Swapping side chains on a nanobody against a bacterial lysozyme

A tryptophan, held in a loop, is the most distinctive residue of the site considered here on a lysozyme from a Nitrospinota bacterium. Every structure and binding outcome below is inferred by computation, and none is observed.

The target sequence is: MVKVLVLPDEKFPNGITKEEALRFLAQDIKIAETAIQRKVKVGLVQHQFDALTSLVFNIGGGAFGDSTLLRLLNRGEYNKAANEFLAWDKVQVKKGVWITSDVLVKRRRIERDLFLNGNYE

The starting nanobody is: EVQLVESGGGLVQAGGSLRLSCAASGFTISGKSMTWYRQAPGKEREWVAAINAGGLSLYADSVKGRFTISRDNSKNTVYLQMNSLKPEDTAVYYCNVRLWDSDHRAALYWGQGTQVTVSS

Predicted starting complex, target first:
Amino acid sequence: MVKVLVLPDEKFPNGITKEEALRFLAQDIKIAETAIQRKVKVGLVQHQFDALTSLVFNIGGGAFGDSTLLRLLNRGEYNKAANEFLAWDKVQVKKGVWITSDVLVKRRRIERDLFLNGNYE
Amino acid sequence: EVQLVESGGGLVQAGGSLRLSCAASGFTISGKSMTWYRQAPGKEREWVAAINAGGLSLYADSVKGRFTISRDNSKNTVYLQMNSLKPEDTAVYYCNVRLWDSDHRAALYWGQGTQVTVSS
């Protein structure tokens, strides 16, 4: 089963059942998986696919499709591609002002470690 | 420029109905999850309903069976049909989207809101 990391703003309010949440998310996860299957031209083992799914679910297939990560990956540069997970870490705190989000930094490090090492922790 | 503009709010008696619209510009809603929130005076902003890219919807318990979220991608607009309105539904209603840009940045975008007032 694909392990997908959820940001705080991806959490559902109290009163939503786990079953309802899973049905809602499953379509979006499937869209992410399909984007990976279409766009990645090199071999992936399961933990690499799972890491990419977590990222693509979060950033979307469009951003993934235009990413340096995808370009490096399709050249067979797996370790360099893994480092590109770390780029997706900024949030807007007010109009025109962006900061690095500790939540995103942690998420990207977990995703990168999963991609490189198969660590599902 | 990304903008969300809510409309359709107003004063309605309990038991009545209103339809809110959220018109998006500067991006396409196709492929995006869109969310309605509300905020009553003196309270925290409360999640109300969400619709994903495929049209599957979720609702807060307080509105299940009474509210329906929908989308029309051709009009770049999301709707909230509100039926059987109660005084506790009185709030400013906002729509919201999270977008990623080419510089690896995420932002939450909010509309200015539309006031819904339900009299007893």

Numbering is sequential along each chain, following no antibody scheme. The target's tryptophan, Trp88, lies under the nanobody's CDR3 loop, together with Asn58, Ile59 and the strand from Lys90 to Gln92. CDR1 and CDR2 face a target helix bearing Phe24, Gln27 and Asp28. Each step makes one or two swaps in the parent, the best nanobody so far.

The first step swaps glycine 54 to tyrosine in CDR2, where the glycine backbone hydrogen-bonds to the target's Gln27. The prediction is a worse binder. The ring rests on the target's Gln27 and Ile31, but the hydrogen bond disappears, suggesting that bulk prevents a close backbone approach. The parent stays.

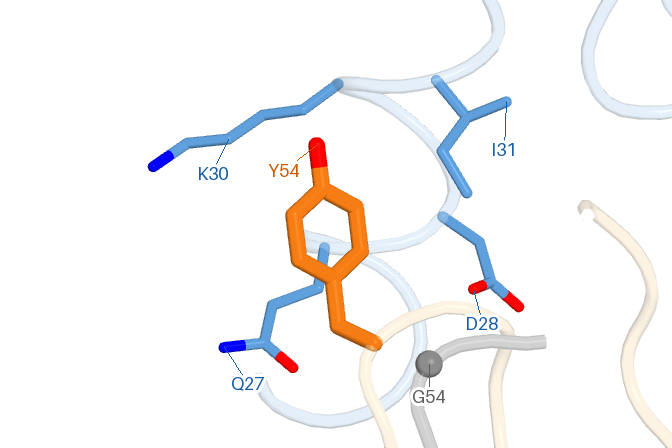
Glycine 54 to tyrosine by Gln27 and Ile31, with the old side chain gray, the new orange and target residues blue. Each close-up shows one of several predicted models, with close polar atoms joined by dashes; the description keeps to bonds found in a majority of the models.

The second step takes tryptophan 100 to tyrosine and leucine 108 to alanine, both in CDR3. The tryptophan hydrogen-bonds to the backbone of the target's Asn58 and nestles among Asn58, Ile59, Trp88 and Leu104, while the leucine grazes Gln92. The model says the pair weakens the interface. The tyrosine hydrogen-bonds to the target's Asn58 and Arg108 but no longer reaches Leu104, and the alanine makes no lasting contact. A smaller ring probably fills this hollow less well. Neither swap is kept.

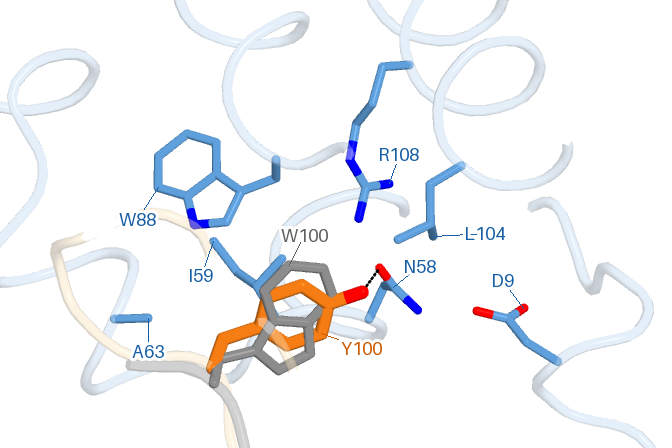
Tryptophan 100 to tyrosine among the target's Asn58, Ile59, Trp88, Leu104 and Arg108.

Next come serine 33 to phenylalanine in CDR1 and serine 57 to tyrosine in CDR2. The former serine hydrogen-bonds to the target's Asp28, and the latter brushes Phe24. Binding is predicted to regress sharply from the parent, which stands. No reliable placement emerges; either ring might crowd the helix.

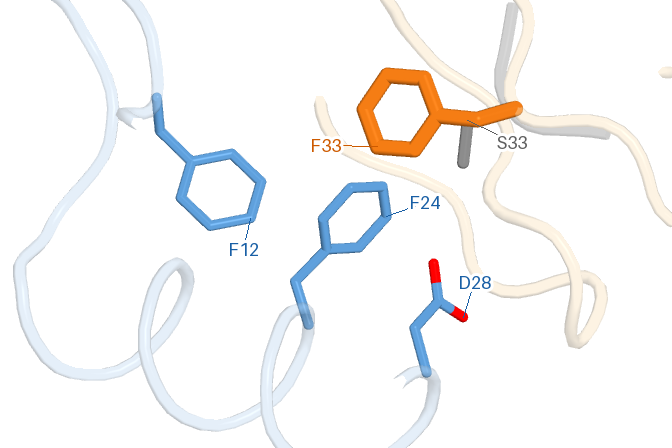
Serine 33 to phenylalanine near the target's Phe12, Phe24 and Asp28.

Step four swaps leucine 58 to methionine and arginine 98 to isoleucine. The CDR2 leucine lies against the target's Phe12, Ile16, Glu20 and Phe24, and the CDR3 arginine forms salt bridges with Asp9 and Glu10. The computed result is a worse binder, and it is discarded. Its position on the target is uncertain, so lost charge pairing and a poorer hydrophobic fit both remain possible causes.

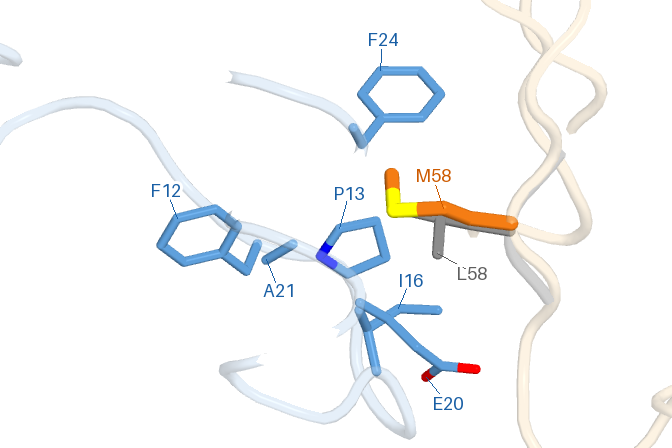
Leucine 58 to methionine by the target's Phe12, Ile16, Glu20 and Phe24.

Step five changes aspartate 101 to serine and histidine 104 to glycine in CDR3. The aspartate skims the target's Trp88, and the histidine leans on Ala87 and Trp88. According to the model, the pair strengthens the interface, making this the new parent. The serine remains peripheral, but the glycine forms backbone-to-backbone hydrogen bonds with the target's Asp89 and Lys90. Removing a side chain plausibly lets the chains draw together, though neither swap is tested alone. Elsewhere, the binder's Ser33 loses its hydrogen bond.

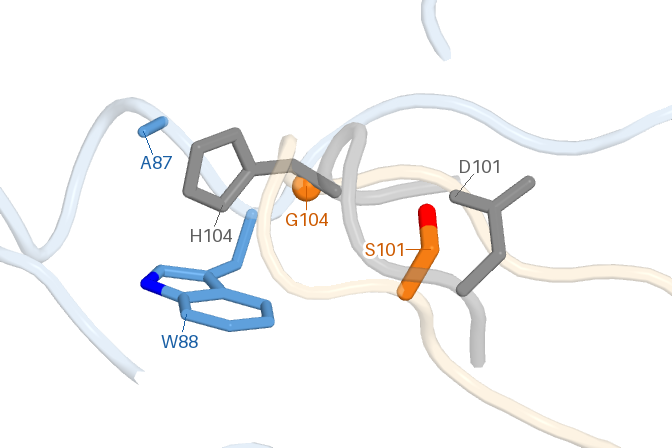
Histidine 104 to glycine and aspartate 101 to serine beside the target's Ala87 and Trp88.

The following step pairs glycine 55 to serine, at a CDR2 position just reaching the target's Gln27, with glycine 104 to aspartate, at the newly bonded backbone. The forecast is a large regression, so the parent remains. The complex cannot be modelled with confidence. Either loop may need a shape that glycine adopts most easily.

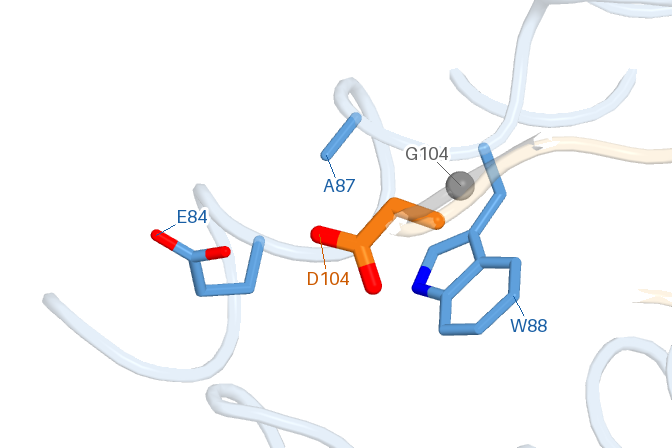
Glycine 104 to aspartate near the target's Glu84, Ala87 and Trp88.

Step seven takes tryptophan 100 to threonine and glycine 104 to threonine, altering the residues that fill the hollow and bond to the target's Asp89 and Lys90. The prediction is a much worse binder. The nanobody shifts: its Thr100 only grazes the target's Gly60 and Gly61, its Thr104 bonds to the backbone of Gly61 and Gly62, and its Asn52 releases Gln27 and Asp28. Together the original residues appear to fix the docking position, and both stay.

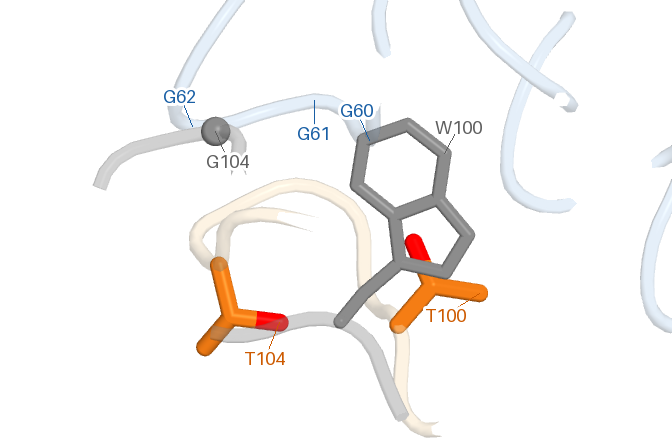
Tryptophan 100 and glycine 104, each to threonine, by the target's Gly60 to Gly62, with the old binder laid onto the new pose.

Step eight swaps serine 57 to threonine and serine 101 to aspartate, at positions marginally touching the target's Phe24 and Trp88 respectively. The model says this weakens the interface, and the serines are retained. The contacts hardly change and offer no explanation.

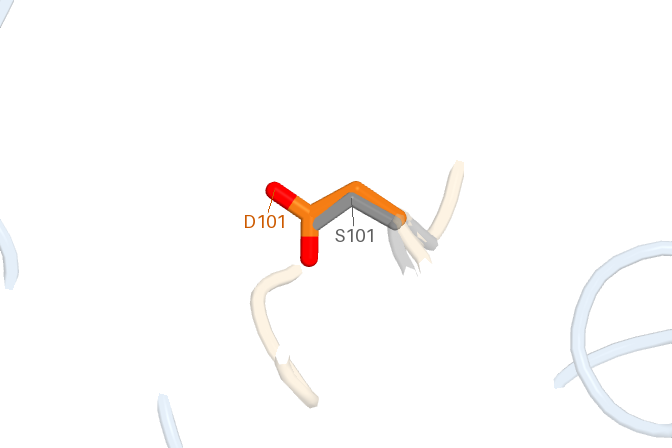
Serine 101 to aspartate, with no target residue close enough to draw.

Step nine changes serine 33 to arginine, where the serine now only brushes the target's Asp28. Predicted binding improves on the parent, and the swap is carried forward. The arginine forms a salt bridge with Asp28 and lies along the target's Phe12 and Phe24. It seems doubly suited, offering a hydrocarbon stem to the rings and a positive tip to the acid.

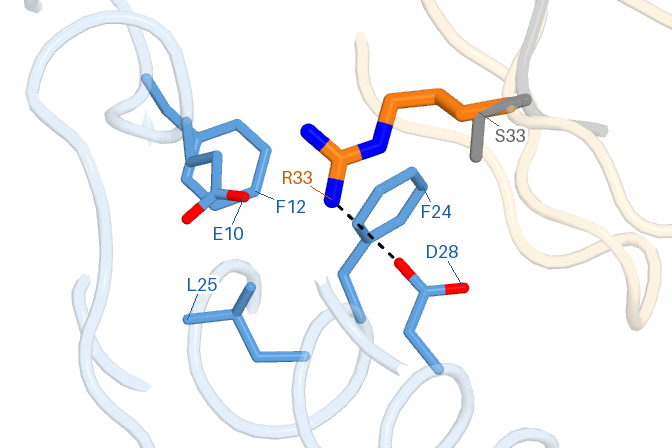
Serine 33 to arginine among the target's Glu10, Phe12, Phe24 and Asp28.

Step ten takes alanine 106 to methionine and leucine 108 to valine. The alanine's backbone pairs with the target's Lys90 and Gln92, and the leucine has no persistent partner. The computed result is a better binder, which becomes the parent. The methionine preserves the pairing and covers the target's Val91, the valine stays out of contact, and the binder's Arg33 gains a salt bridge to Glu10. Added hydrophobic contact is a likely contributor, though the swaps are not separated.

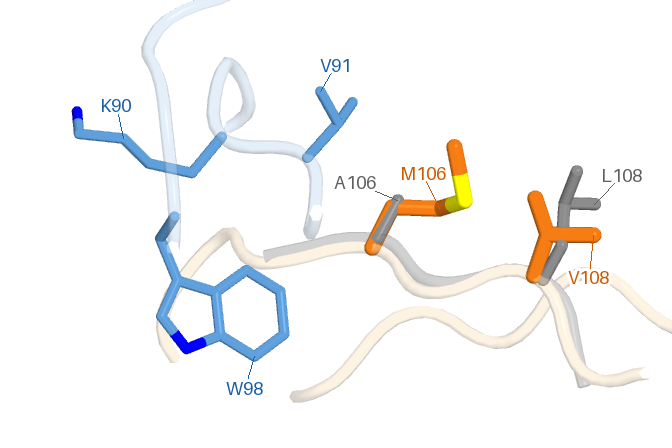
Alanine 106 to methionine and leucine 108 to valine near the target's Lys90, Val91 and Trp98.

Next are isoleucine 51 to aspartate in CDR2 and serine 101 to glutamate, at the fringes of the target's Phe24 and Trp88 respectively. The model has them greatly weakening the interface, and both are dropped. No dependable complex forms. This isoleucine usually points into a nanobody's core, where a charge could disturb the fold.

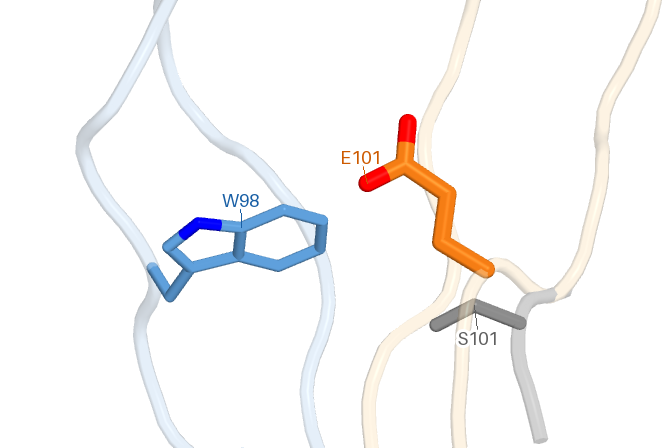
Serine 101 to glutamate near the target's Trp98.

Step twelve swaps tyrosine 59 to isoleucine, at a CDR2 position skimming the target's Ile16, and tryptophan 100 to serine, in the hollow by Trp88. The forecast is a regression from the parent, which is kept. The isoleucine stays marginal, while the serine engages only the target's Ile59, hydrogen-bonding to its backbone. Neighboring binder residues gain hydrogen bonds, but Met106 leaves the target's Val91. Small polar contacts apparently cannot replace the large ring.

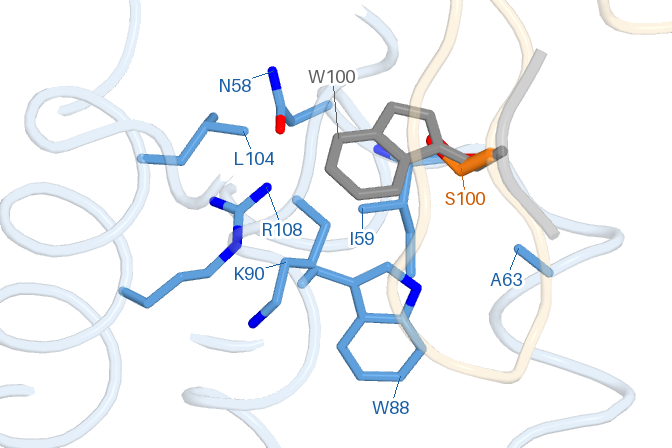
Tryptophan 100 to serine by the target's Asn58, Ile59, Trp88 and Leu104.

Step thirteen changes arginine 105 to lysine in CDR3, where the arginine lies against the target's Lys90 and Trp98. The prediction is essentially no change in binding, so the parent stays. The lysine keeps only the Trp98 contact, suggesting that either long, basic side chain serves.

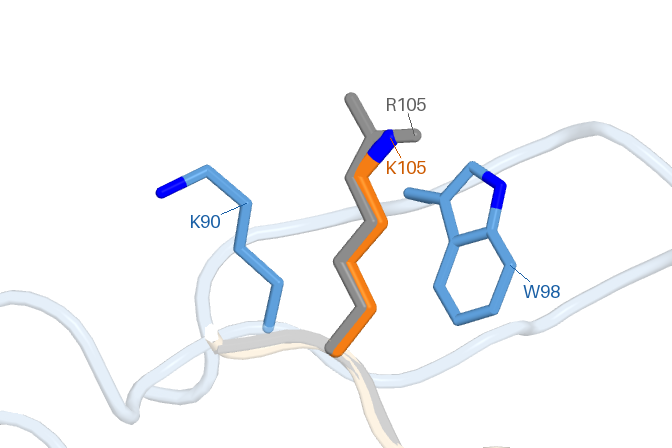
Arginine 105 to lysine beside the target's Lys90 and Trp98.

Step fourteen takes glycine 54 to lysine and glycine 104 to aspartate. The first glycine hydrogen-bonds to the target's Gln27, the second to Asp89 and Lys90. The model says the pair severely weakens the interface, and neither is adopted. Those bonds vanish, leaving the lysine against the target's Ile31 and the aspartate against Ala87 and Trp88. The side chains probably hold both loops away.

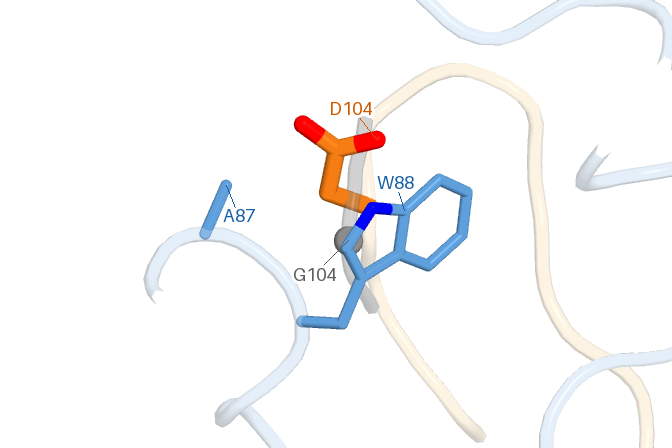
Glycine 104 to aspartate beside the target's Ala87 and Trp88.

Step fifteen swaps arginine 33 to proline and asparagine 52 to arginine. The old arginine bridges the target's Glu10 and Asp28, while the CDR2 asparagine hydrogen-bonds to Gln27, Asp28 and the backbone of Phe24. Predicted binding falls far below that of the parent, which remains. The proline holds no contact, the new arginine pairs only with Asp28, and the binder's Leu58 slips off the target's Ile16 and Glu20. One relocated charge seems a poor substitute for this network.

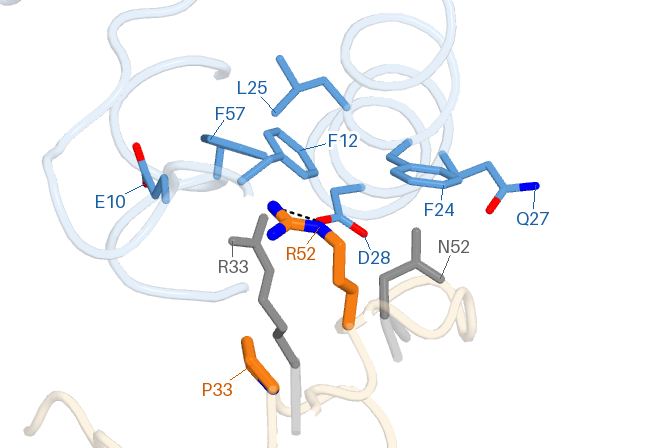
Asparagine 52 to arginine and arginine 33 to proline by the target's Glu10, Phe24, Gln27 and Asp28.

Step sixteen changes arginine 33 to tyrosine and glycine 104 to serine, at the salt bridges to the target's Glu10 and Asp28 and the backbone bonds to Asp89 and Lys90. The computed result is a much worse binder, and it is set aside. The tyrosine touches the target's Phe24 and hydrogen-bonds to Glu10 but lacks a charge, while the serine sits on Ala87 and Trp88 without the backbone bonds. Either loss could be responsible.

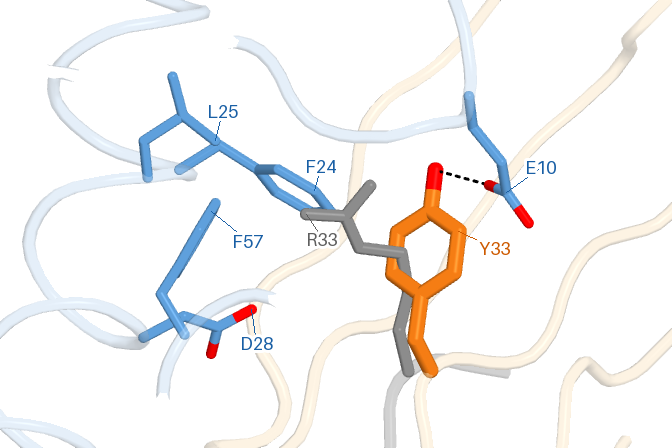
Arginine 33 to tyrosine near the target's Glu10, Phe24 and Asp28.

The best design overall comes from step ten and carries Arg33, Ser101, Gly104, Met106 and Val108. Its interface is modelled with confidence, and it is predicted to bind far better than the starting nanobody.

Its sequence is: EVQLVESGGGLVQAGGSLRLSCAASGFTISGKRMTWYRQAPGKEREWVAAINAGGLSLYADSVKGRFTISRDNSKNTVYLQMNSLKPEDTAVYYCNVRLWSSDGRMAVYWGQGTQVTVSS

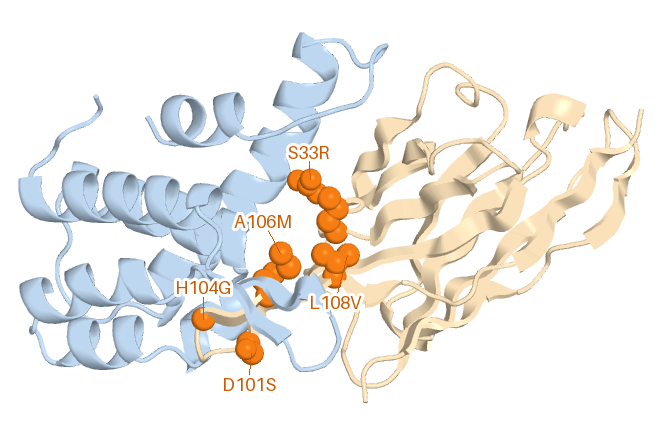
The whole final complex, with the target pale blue, the binder pale orange and side chains differing from the start as orange spheres.

Against the target's helix, the predictions favor a long, positive side chain at binder position 33, crossing Phe24 to reach Glu10 and Asp28. They retain the binder's Asn52 for hydrogen bonding, Gly54 for close approach to Gln27, and Leu58 for the hydrophobic patch of Phe12, Ile16 and Phe24. Around the target's Trp88 and the adjoining strand, they favor the binder's large Trp100, a bare glycine at 104, arginine or lysine at 105, and a hydrophobic methionine at 106 over the target's Val91.

The changes to avoid, in the model, are side chains at binder positions 54 and 104, smaller residues at 100, loss of the charge at 33, and acids at 51 or 101. Most of these warnings rest on paired swaps, so they are less firm than the predicted preferences for Arg33 over serine and Gly54 over tyrosine.